The target is a bacterial protein adenylyltransferase.

Target sequence: MSDKIYCYPNSDVLINKLNIHDRDKLREAERKLTMLRLMDLLEKPVTGKFDFEHLRNIHKYIFQDIYSWAGKIRTVDIAKSNMFCKVPFIEMQASELFRKLQNDDYLKRLPKEKFVQKAAYYFSEINALHPFREGNGRTQRELIRQLAYESGYILHFAVISEKEMVEASIDSFICDYKKMEALFTKITEIR

Starting minibinder sequence: SYLDYLVNNPEALKKYIRDEFKGSGSSKKDIKKLIKETYKTFDESQGDPKKKLLKALKEMVKKYF

Backbone model:
């Protein structure tokens, strides 16, 4: 299915609840509205079982003012430097990944070094899943932040540059998690 | 809550503000001013410290984003 189903005709601007057709104006409005939603989550996070439904509910909360598809799995394949999970496999791959997380006891009671190793793995694998049309980064960071917080850790994601994150993510697609682990080591603080 | 953590840890709060508002396009000077404004708004507000901080942070988002 064409990526054009998400965009206004003859445009790369995403159809949105604000009826904004200008790319820069949409970006500005999205950033403001999603940040206000993220601020709300500081006091009262979207809780759940750290499963795929929990990830989807976080996305819905953050993006509900902007996109009608907030919290919904994408219906088109997407790529950046690498091809993300193909649409027919998203639900199966998500179920398997989150079952692994459950079997890892949600990373509870791990010393920092092991927590960082596991968190980097799950963060990278959720990134490869990439289940939403947009907003995957903010959504997966919130899920992993909650996971870390319940395990006694604070994650300082904003310390990571865009370049550092892209480079670590590229390596993680071939299962080389070393760069991602280094980034998580740098940003993880004991609470 | 994470808000409880931030209310009780001033250095963590300053780091949070600097990191989260970096993406607003603000300069380092503007971020320093934003931190001062956040504390001013917090100090001038009345009520529960968590709600005061949340209100201050949201006002900063409205102003700088």
């Amino acid at each position: 299915m064409s990526d054009k189903i998400y965009c206004y005709p003859n445009s790369d601007v995403l159809i949105n609840k604000l009826n904004i057709h200008d790319r820069d104006k949409l970006r500005e409005a999205e950033r403001k509205l999603t940040m206000l939603r993220l601020m709300d989550l500081l006091e009262k996070p979207v809780t759940g079982k750290f499963d795929f439904e929990h990830l989807r509910n976080i996305h819905k909360y953050i993006f509900q003012d902007i996109y009608s598809w907030a919290g919904k799995i994408r219906t088109v394949d997407i790529a950046k430097s690498n091809m993300f999970c193909k649409v027919p496999f998203i639900e199966m791959q998500a179920s398997e990944l989150f079952r692994k997380l459950q079997n890892d006891d949600y990373l509870k009671r791990l010393p920092k070094e092991k927590f960082v190793q596991k968190a980097a793995y799950y963060f990278s694998e959720i990134n490869a899943l990439h289940p939403f049309r947009e907003g995957n980064g903010r959504t997966q960071r919130e899920l992993i932040r909650q996971l870390a917080y319940e395990s006694g850790y604070i994650l300082h994601f904003a310390v990571i540059s865009e370049k550092e994150m892209v480079e670590a993510s590229i390596d993680s697609f071939i299962c080389d998690y070393k760069k991602m682990e280094a980034l998580f080591t740098k940003i993880t603080e004991i609470r | 809550s994470y808000l409880d953590y931030l209310v009780n840890n001033p250095e963590a709060l300053k780091k949070y503000i600097r990191d989260e508002f970096k993406g607003s396009g603000s300069s380092k000077k503007d971020i320093k001013k934003l931190i001062k404004e956040t504390y001013k708004t917090f100090d001038e507000s009345q009520g529960d410290p968590k709600k005061k901080l949340l209100k201050a942070l949201k006002e900063m988002v409205k102003k700088y984003f």

All structures and outcomes here are computed predictions, not measurements.

## Mutant 1: E20L, S24N, S26F

In the starting binder, E20 on helix 2 grazes the target's M35 and A158. In the following loop, S24 brushes target R31, and S26 has no lasting contact. Predicted binding is stronger with the three substitutions, and this mutant becomes the working design.

L20 rests against target M35 and M39, while N24 and F26 add no contacts and the binder's G23 loses its backbone hydrogen bond to R31. Leucine probably suits the nonpolar methionines better than glutamate does, though its contribution is not isolated.

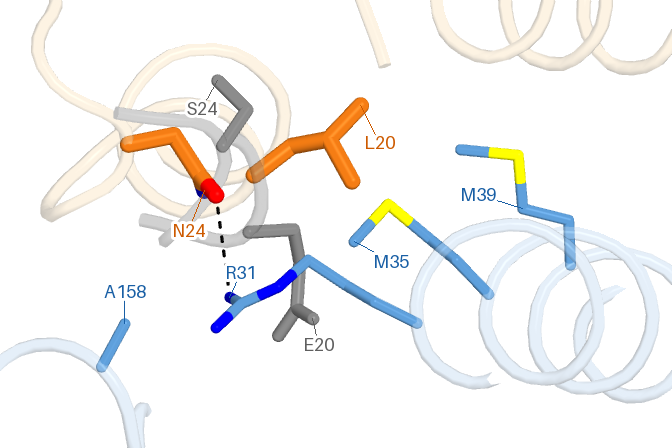
E20L and S24N near target R31, M35, M39 and A158, with old side chains gray, new ones orange and target residues blue. Here and below, any dashes link polar atoms that lie close in one sampled model; the text follows the consensus of the predictions, so the two can differ.

## Mutant 2: Y2F, L20A, L54G

The binder's Y2, on helix 1, lies against target L42, R145, Y149 and I154. L20 covers target M35 and M39, and L54, on helix 4, meets M39 and E43. This mutant scores far below the working design.

It cannot be placed reliably on the target. Trimming both leucines plausibly removes nonpolar surface around M39, and glycine may also destabilize helix 4.

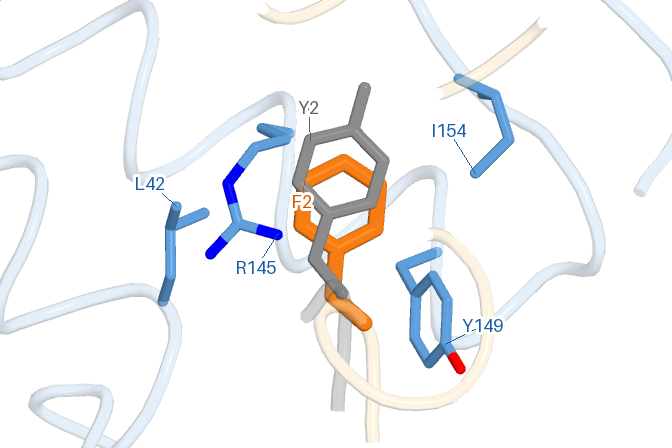
Y2F beside target L42, R145, Y149 and I154.

## Mutant 3: L57G, K58Y, F65D

On helix 4, L57 touches target M39, while K58 lies along L36 and M39 and forms a salt bridge with D40. The binder's last residue, F65, rests on target K32 and M35. Predicted binding is greatly reduced.

G57 hardly reaches M39, Y58 replaces the salt bridge with a hydrogen bond, and D65 loses M35. Poorer coverage of the methionines and the missing charge pair are both likely costs.

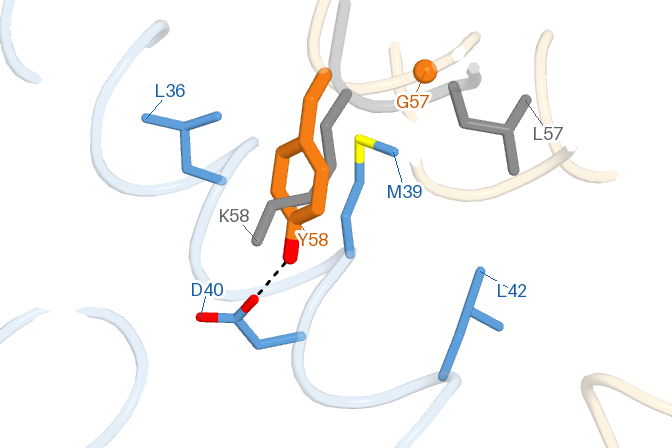
K58Y and L57G with target L36, M39, D40 and L42.

## Mutant 4: L6I, D19H, V61W

The binder's L6 grazes target L42, D19 on helix 2 touches A158, and V61 on helix 4 nestles among M35, L36 and M39. The combination is predicted to be strongly deleterious.

No dependable bound arrangement emerges. One possibility is that tryptophan is too bulky for the space valine fills and pushes helix 4 away from the target.

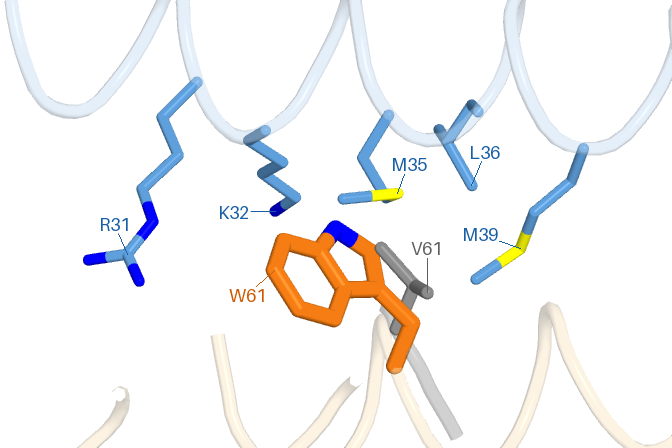
V61W among target R31, K32, M35, L36 and M39.

## Mutant 5: Y2F, L54R, F65W

These substitutions span the interface: binder Y2 sits by target L42 and Y149, L54 by M39 and E43, and F65 by K32 and M35. Predicted binding is much weaker.

F2 keeps the tyrosine's packing partners. R54 forms salt bridges with target D40 and E43 but leaves M39, and W65 trades M35 for L33. The binder's K58 and K62 also slip off L36. New charge pairs apparently do not make up for the lost nonpolar contact.

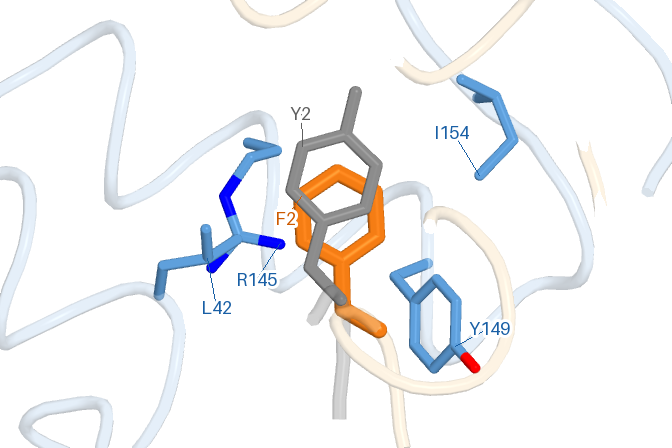
Y2F with target L42, R145, Y149 and I154.

## Mutant 6: A12D, F65M

A12, on helix 2, has no steady partner, whereas F65 leans on target K32 and M35. The pair scores below the working design.

M65 keeps both contacts and adds target R31. D12 reaches target H156 but also comes close to E189. Repulsion between these acidic side chains is the likelier cost, although neither substitution is tested alone.

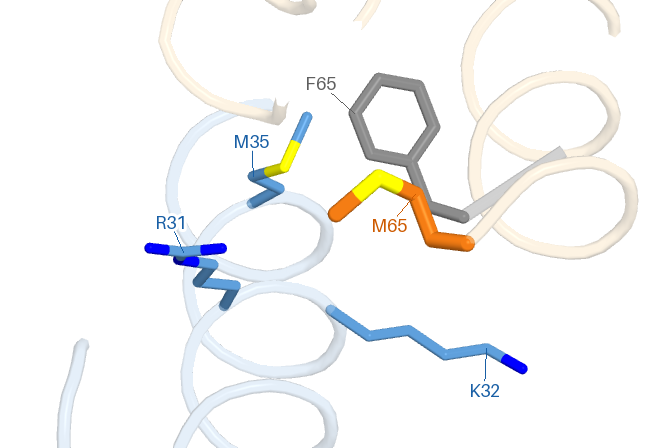
F65M beside target R31, K32 and M35.

## Mutant 7: E11P, L20K, N24S

On helix 2, E11 makes no lasting target contact and L20 lies on M35 and M39. The loop residue N24 skims target R31. Together the substitutions sharply reduce predicted binding.

The modelled complex is too uncertain to read contacts from. Proline lacks a backbone amide hydrogen and may disturb helix 2, but its effect cannot be separated from those of the other changes.

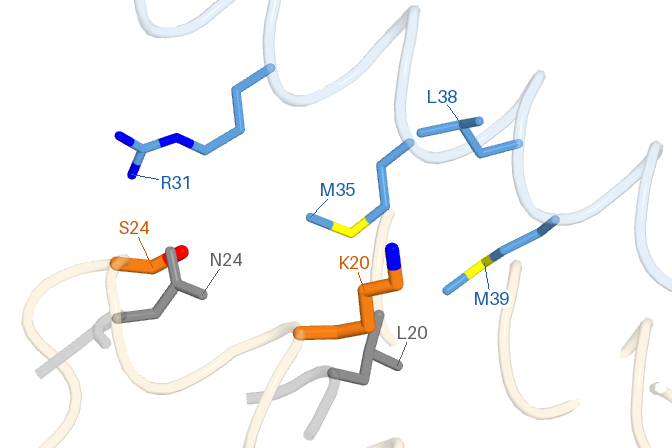
L20K and N24S near target R31, M35, L38 and M39.

## Mutant 8: L3F, D19I, K58R

L3, on helix 1, touches target L42 and E43 and shares a backbone hydrogen bond with L42. D19 meets target A158, and K58 spans L36, M39 and D40. The mutant falls far below the working design in predicted binding.

F3 keeps its neighbors, but neither it nor binder Y2 retains a backbone hydrogen bond to L42. I19 adds target V159, and R58 preserves the D40 salt bridge while losing M39. A shift of helix 1 or a poorer fit at position 58 could be responsible.

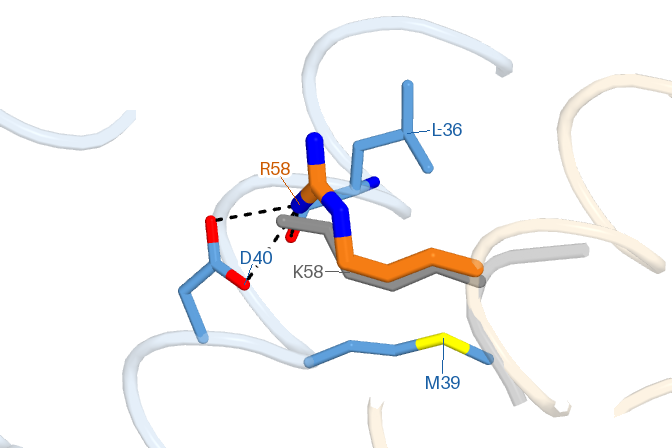
K58R with target L36, M39 and D40.

## Mutant 9: K15L, L20K, F65M

K15, on helix 2, touches target H156. L20 sits against target M35 and M39, and F65 against K32 and M35. Predicted binding is improved, and all three substitutions enter the working design.

L15 stays on H156, K20 keeps M35, and M65 adds R31. Elsewhere, binder L6, Y16 and R18 gain contacts with target L42, M39 and A158, respectively. Leucine may suit the histidine ring, while lysine's hydrocarbon stem can lie along a methionine. L20K and F65M each appear in an earlier, lower-scoring mutant, so their companion substitutions evidently matter.

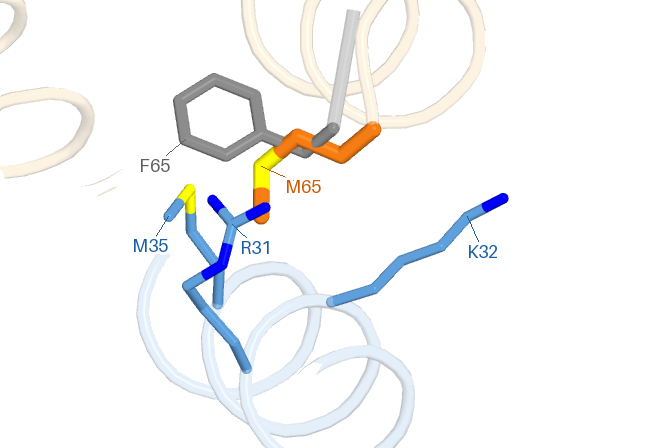
F65M near target R31, K32 and M35.

## Mutant 10: D19E, L54I

The binder's D19 now touches F157 and A158, and L54 lies on target M39 and E43. These conservative substitutions are predicted to be beneficial, and both are carried into the working design.

E19 keeps the same partners, while I54 exchanges M39 for L42. Binder K20 now reaches M39, though L3 loses its backbone hydrogen bond to L42. The gain may reflect a better sharing of the target's nonpolar surface, but neither substitution can be credited alone.

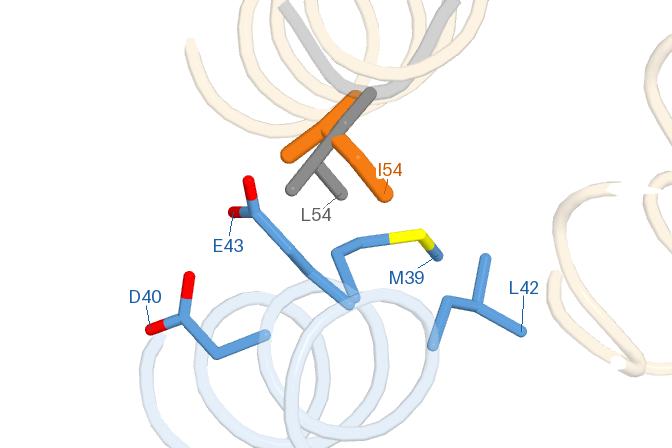
L54I beside target M39, D40, L42 and E43.

## Mutant 11: Y2M, L6V, K62R

Binder Y2 occupies the patch formed by target L42, R145, Y149 and I154. L6 also touches L42, and K62, on helix 4, meets L36. Predicted binding is far weaker than for the new working design.

The binder finds no well-defined position. Removing the aromatic ring and shortening residue 6 may together loosen helix 1 around L42.

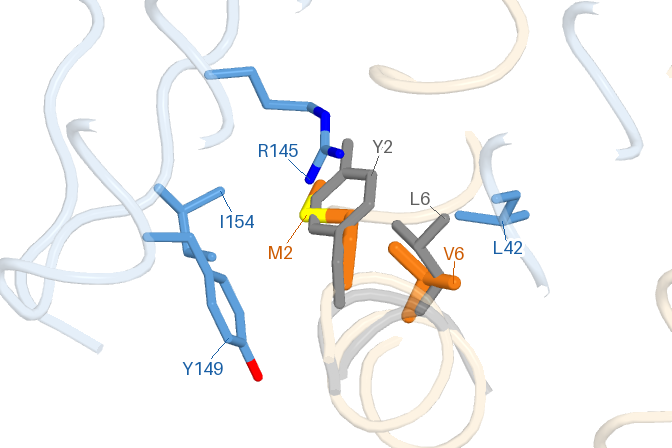
Y2M and L6V with target L42, R145, Y149 and I154.

## Mutant 12: L15K, K20E, N24S

Each substitution restores a starting residue. Beforehand, L15 touches target H156 and A158, K20 lies across M35 and M39, and N24 meets R31. The reversal is predicted to be highly deleterious.

K15 loses A158, and S24 only skims the target. E20 gains a salt bridge with target R145 but leaves M35, and binder V61 loses M39. As in mutant 5, a new charge pair seems not to repay lost packing.

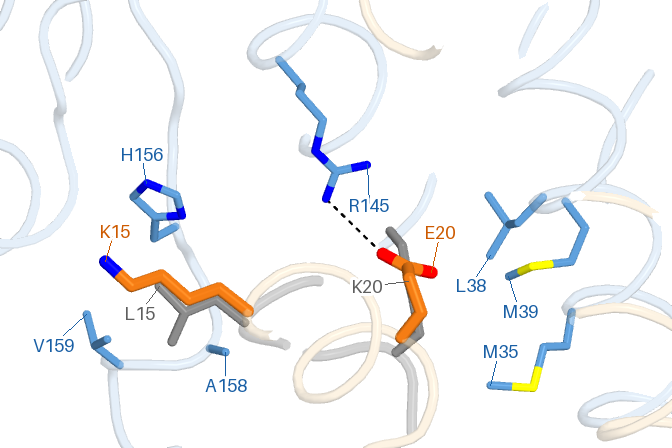
K20E and L15K near target M35, M39, R145, H156 and A158.

## Mutant 13: Y2E, R18M, L57Y

Y2 rests among target L42, R145, Y149 and I154. R18, on helix 2, hydrogen bonds to the backbone of target A158, and L57 touches M39. The result scores far below the working design.

E2 loses L42 and I154, and M18 cannot make the hydrogen bond. Y57 stays on M39, but binder K20 and K58 lose it, perhaps crowded out by the ring. These losses probably outweigh the new salt bridges from binder E19 to target R141 and R145.

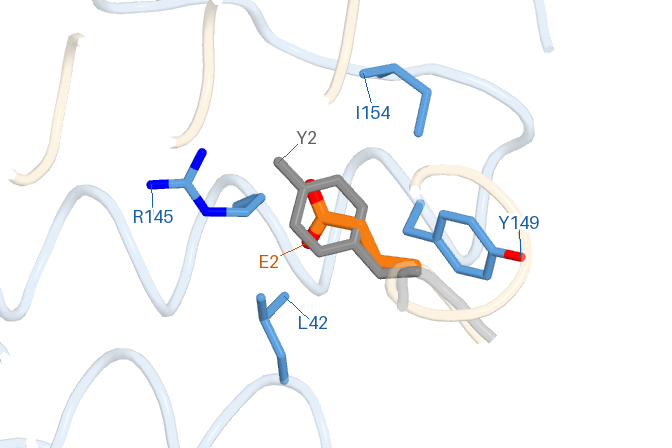
Y2E among target L42, R145, Y149 and I154.

## Mutant 14: S1N, K58A

The backbone of binder S1 hydrogen bonds to target Y149, while K58 runs along L36 and M39 and pairs with D40. With these two substitutions, predicted binding is greatly reduced.

N1 keeps the hydrogen bond, whereas A58 has no lasting contact with the target. This points to K58A as the main cost, since alanine supplies neither lysine's long nonpolar stem nor its charged tip.

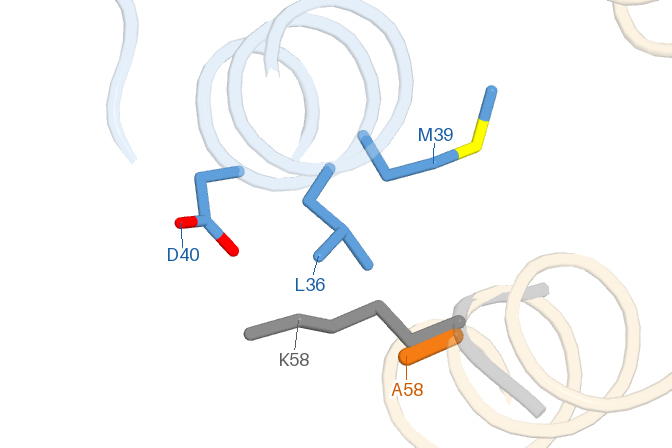
K58A beside target L36, M39 and D40.

## Mutant 15: A12Y, Y16V

Both positions lie on helix 2, where A12 grazes target H156 and Y16 covers M39 and L42. Much weaker predicted binding follows.

Y12 settles against H156 and A158, but V16 reaches neither M39 nor L42. Binder L15 also loses H156, and E19 loses F157. Valine is probably too short for this site, and the new tyrosine may displace its neighbors.

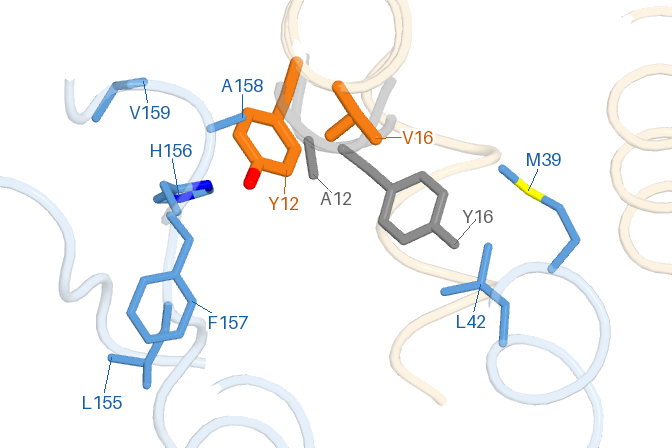
A12Y and Y16V with target M39, L42, H156, F157 and A158.

## Mutant 16: G25N, K58G, M65Y

The loop residue G25 brushes target R31, K58 engages L36, M39 and D40, and M65 lies against R31, K32 and M35. This set is predicted to be strongly deleterious.

The binder's placement is unreliable, so its new contacts are unknown. Losing the lysine is a plausible cause, in line with mutant 14, though the other substitutions may contribute.

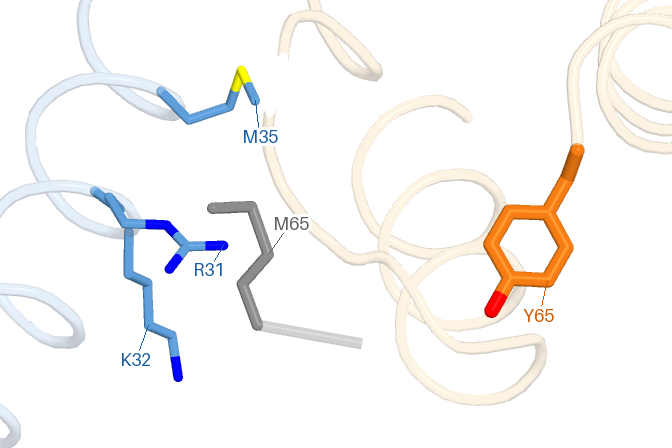
M65Y, laid onto the working design's pose, near target R31, K32 and M35.

## Mutant 17: Y2I, Y5L, Y16W

Three binder tyrosines change. Y2 touches target L42, R145, Y149 and I154; Y5 meets I154 and R191 and hydrogen bonds to E189; Y16 covers M39 and L42. The mutant scores far below the working design.

No trustworthy complex is predicted. Isoleucine and leucine lack tyrosine's flat ring and hydroxyl, and tryptophan needs more room, so any of the three could be at fault.

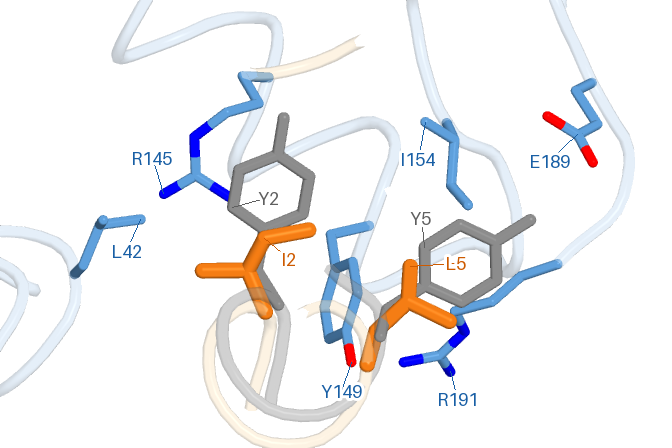
Y2I and Y5L with target L42, R145, Y149, I154, E189 and R191.

## The final design and what the target favors

The best design overall is mutant 10, which differs from the start by K15L, D19E, E20K, S24N, S26F, L54I and F65M. Its predicted binding is far stronger than the starting binder's, and its interface is modelled with confidence.

Final sequence: SYLDYLVNNPEALKLYIREKFKGNGFSKKDIKKLIKETYKTFDESQGDPKKKLIKALKEMVKKYM

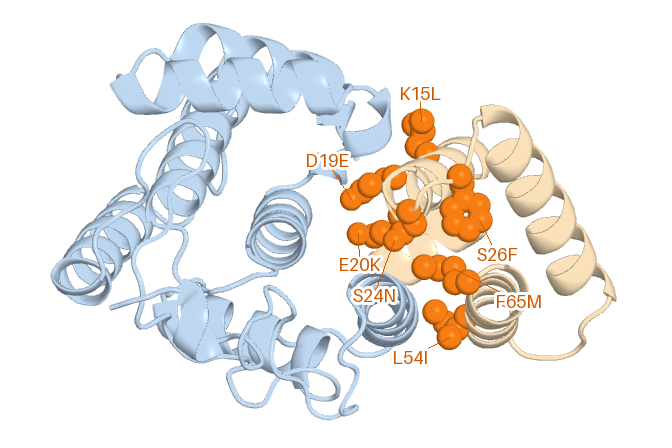
The final complex, with the target pale blue, the binder pale orange and side chains that differ from the start as orange spheres.

Because substitutions always come in groups, preferences at single positions are inferences. Above all, the predictions favor covering the target's nonpolar helical face of M35, L36, M39 and L42. The binder does this with aliphatic side chains of moderate size at L3, L6, I54, L57 and V61, an aromatic ring at Y16, and the stems of K20 and K58. Lysine appears especially suited to position 58, where it both touches M39 and pairs with target D40.

Around this face, the predictions favor binder tyrosines at position 2, against target L42, R145, Y149 and I154, and at position 5, within hydrogen bonding reach of E189. The target stretch from H156 to A158 accommodates the binder's nonpolar L15, hydrogen bond donor R18 and acidic E19. At position 65, methionine or phenylalanine keeps target M35 covered.

The predictions disfavor glycine or alanine in place of interface side chains, larger rings at closely packed positions such as 57 and 61, and an acidic residue near target E189. They also weigh against gaining a salt bridge at the expense of contact with the target's M35 or M39.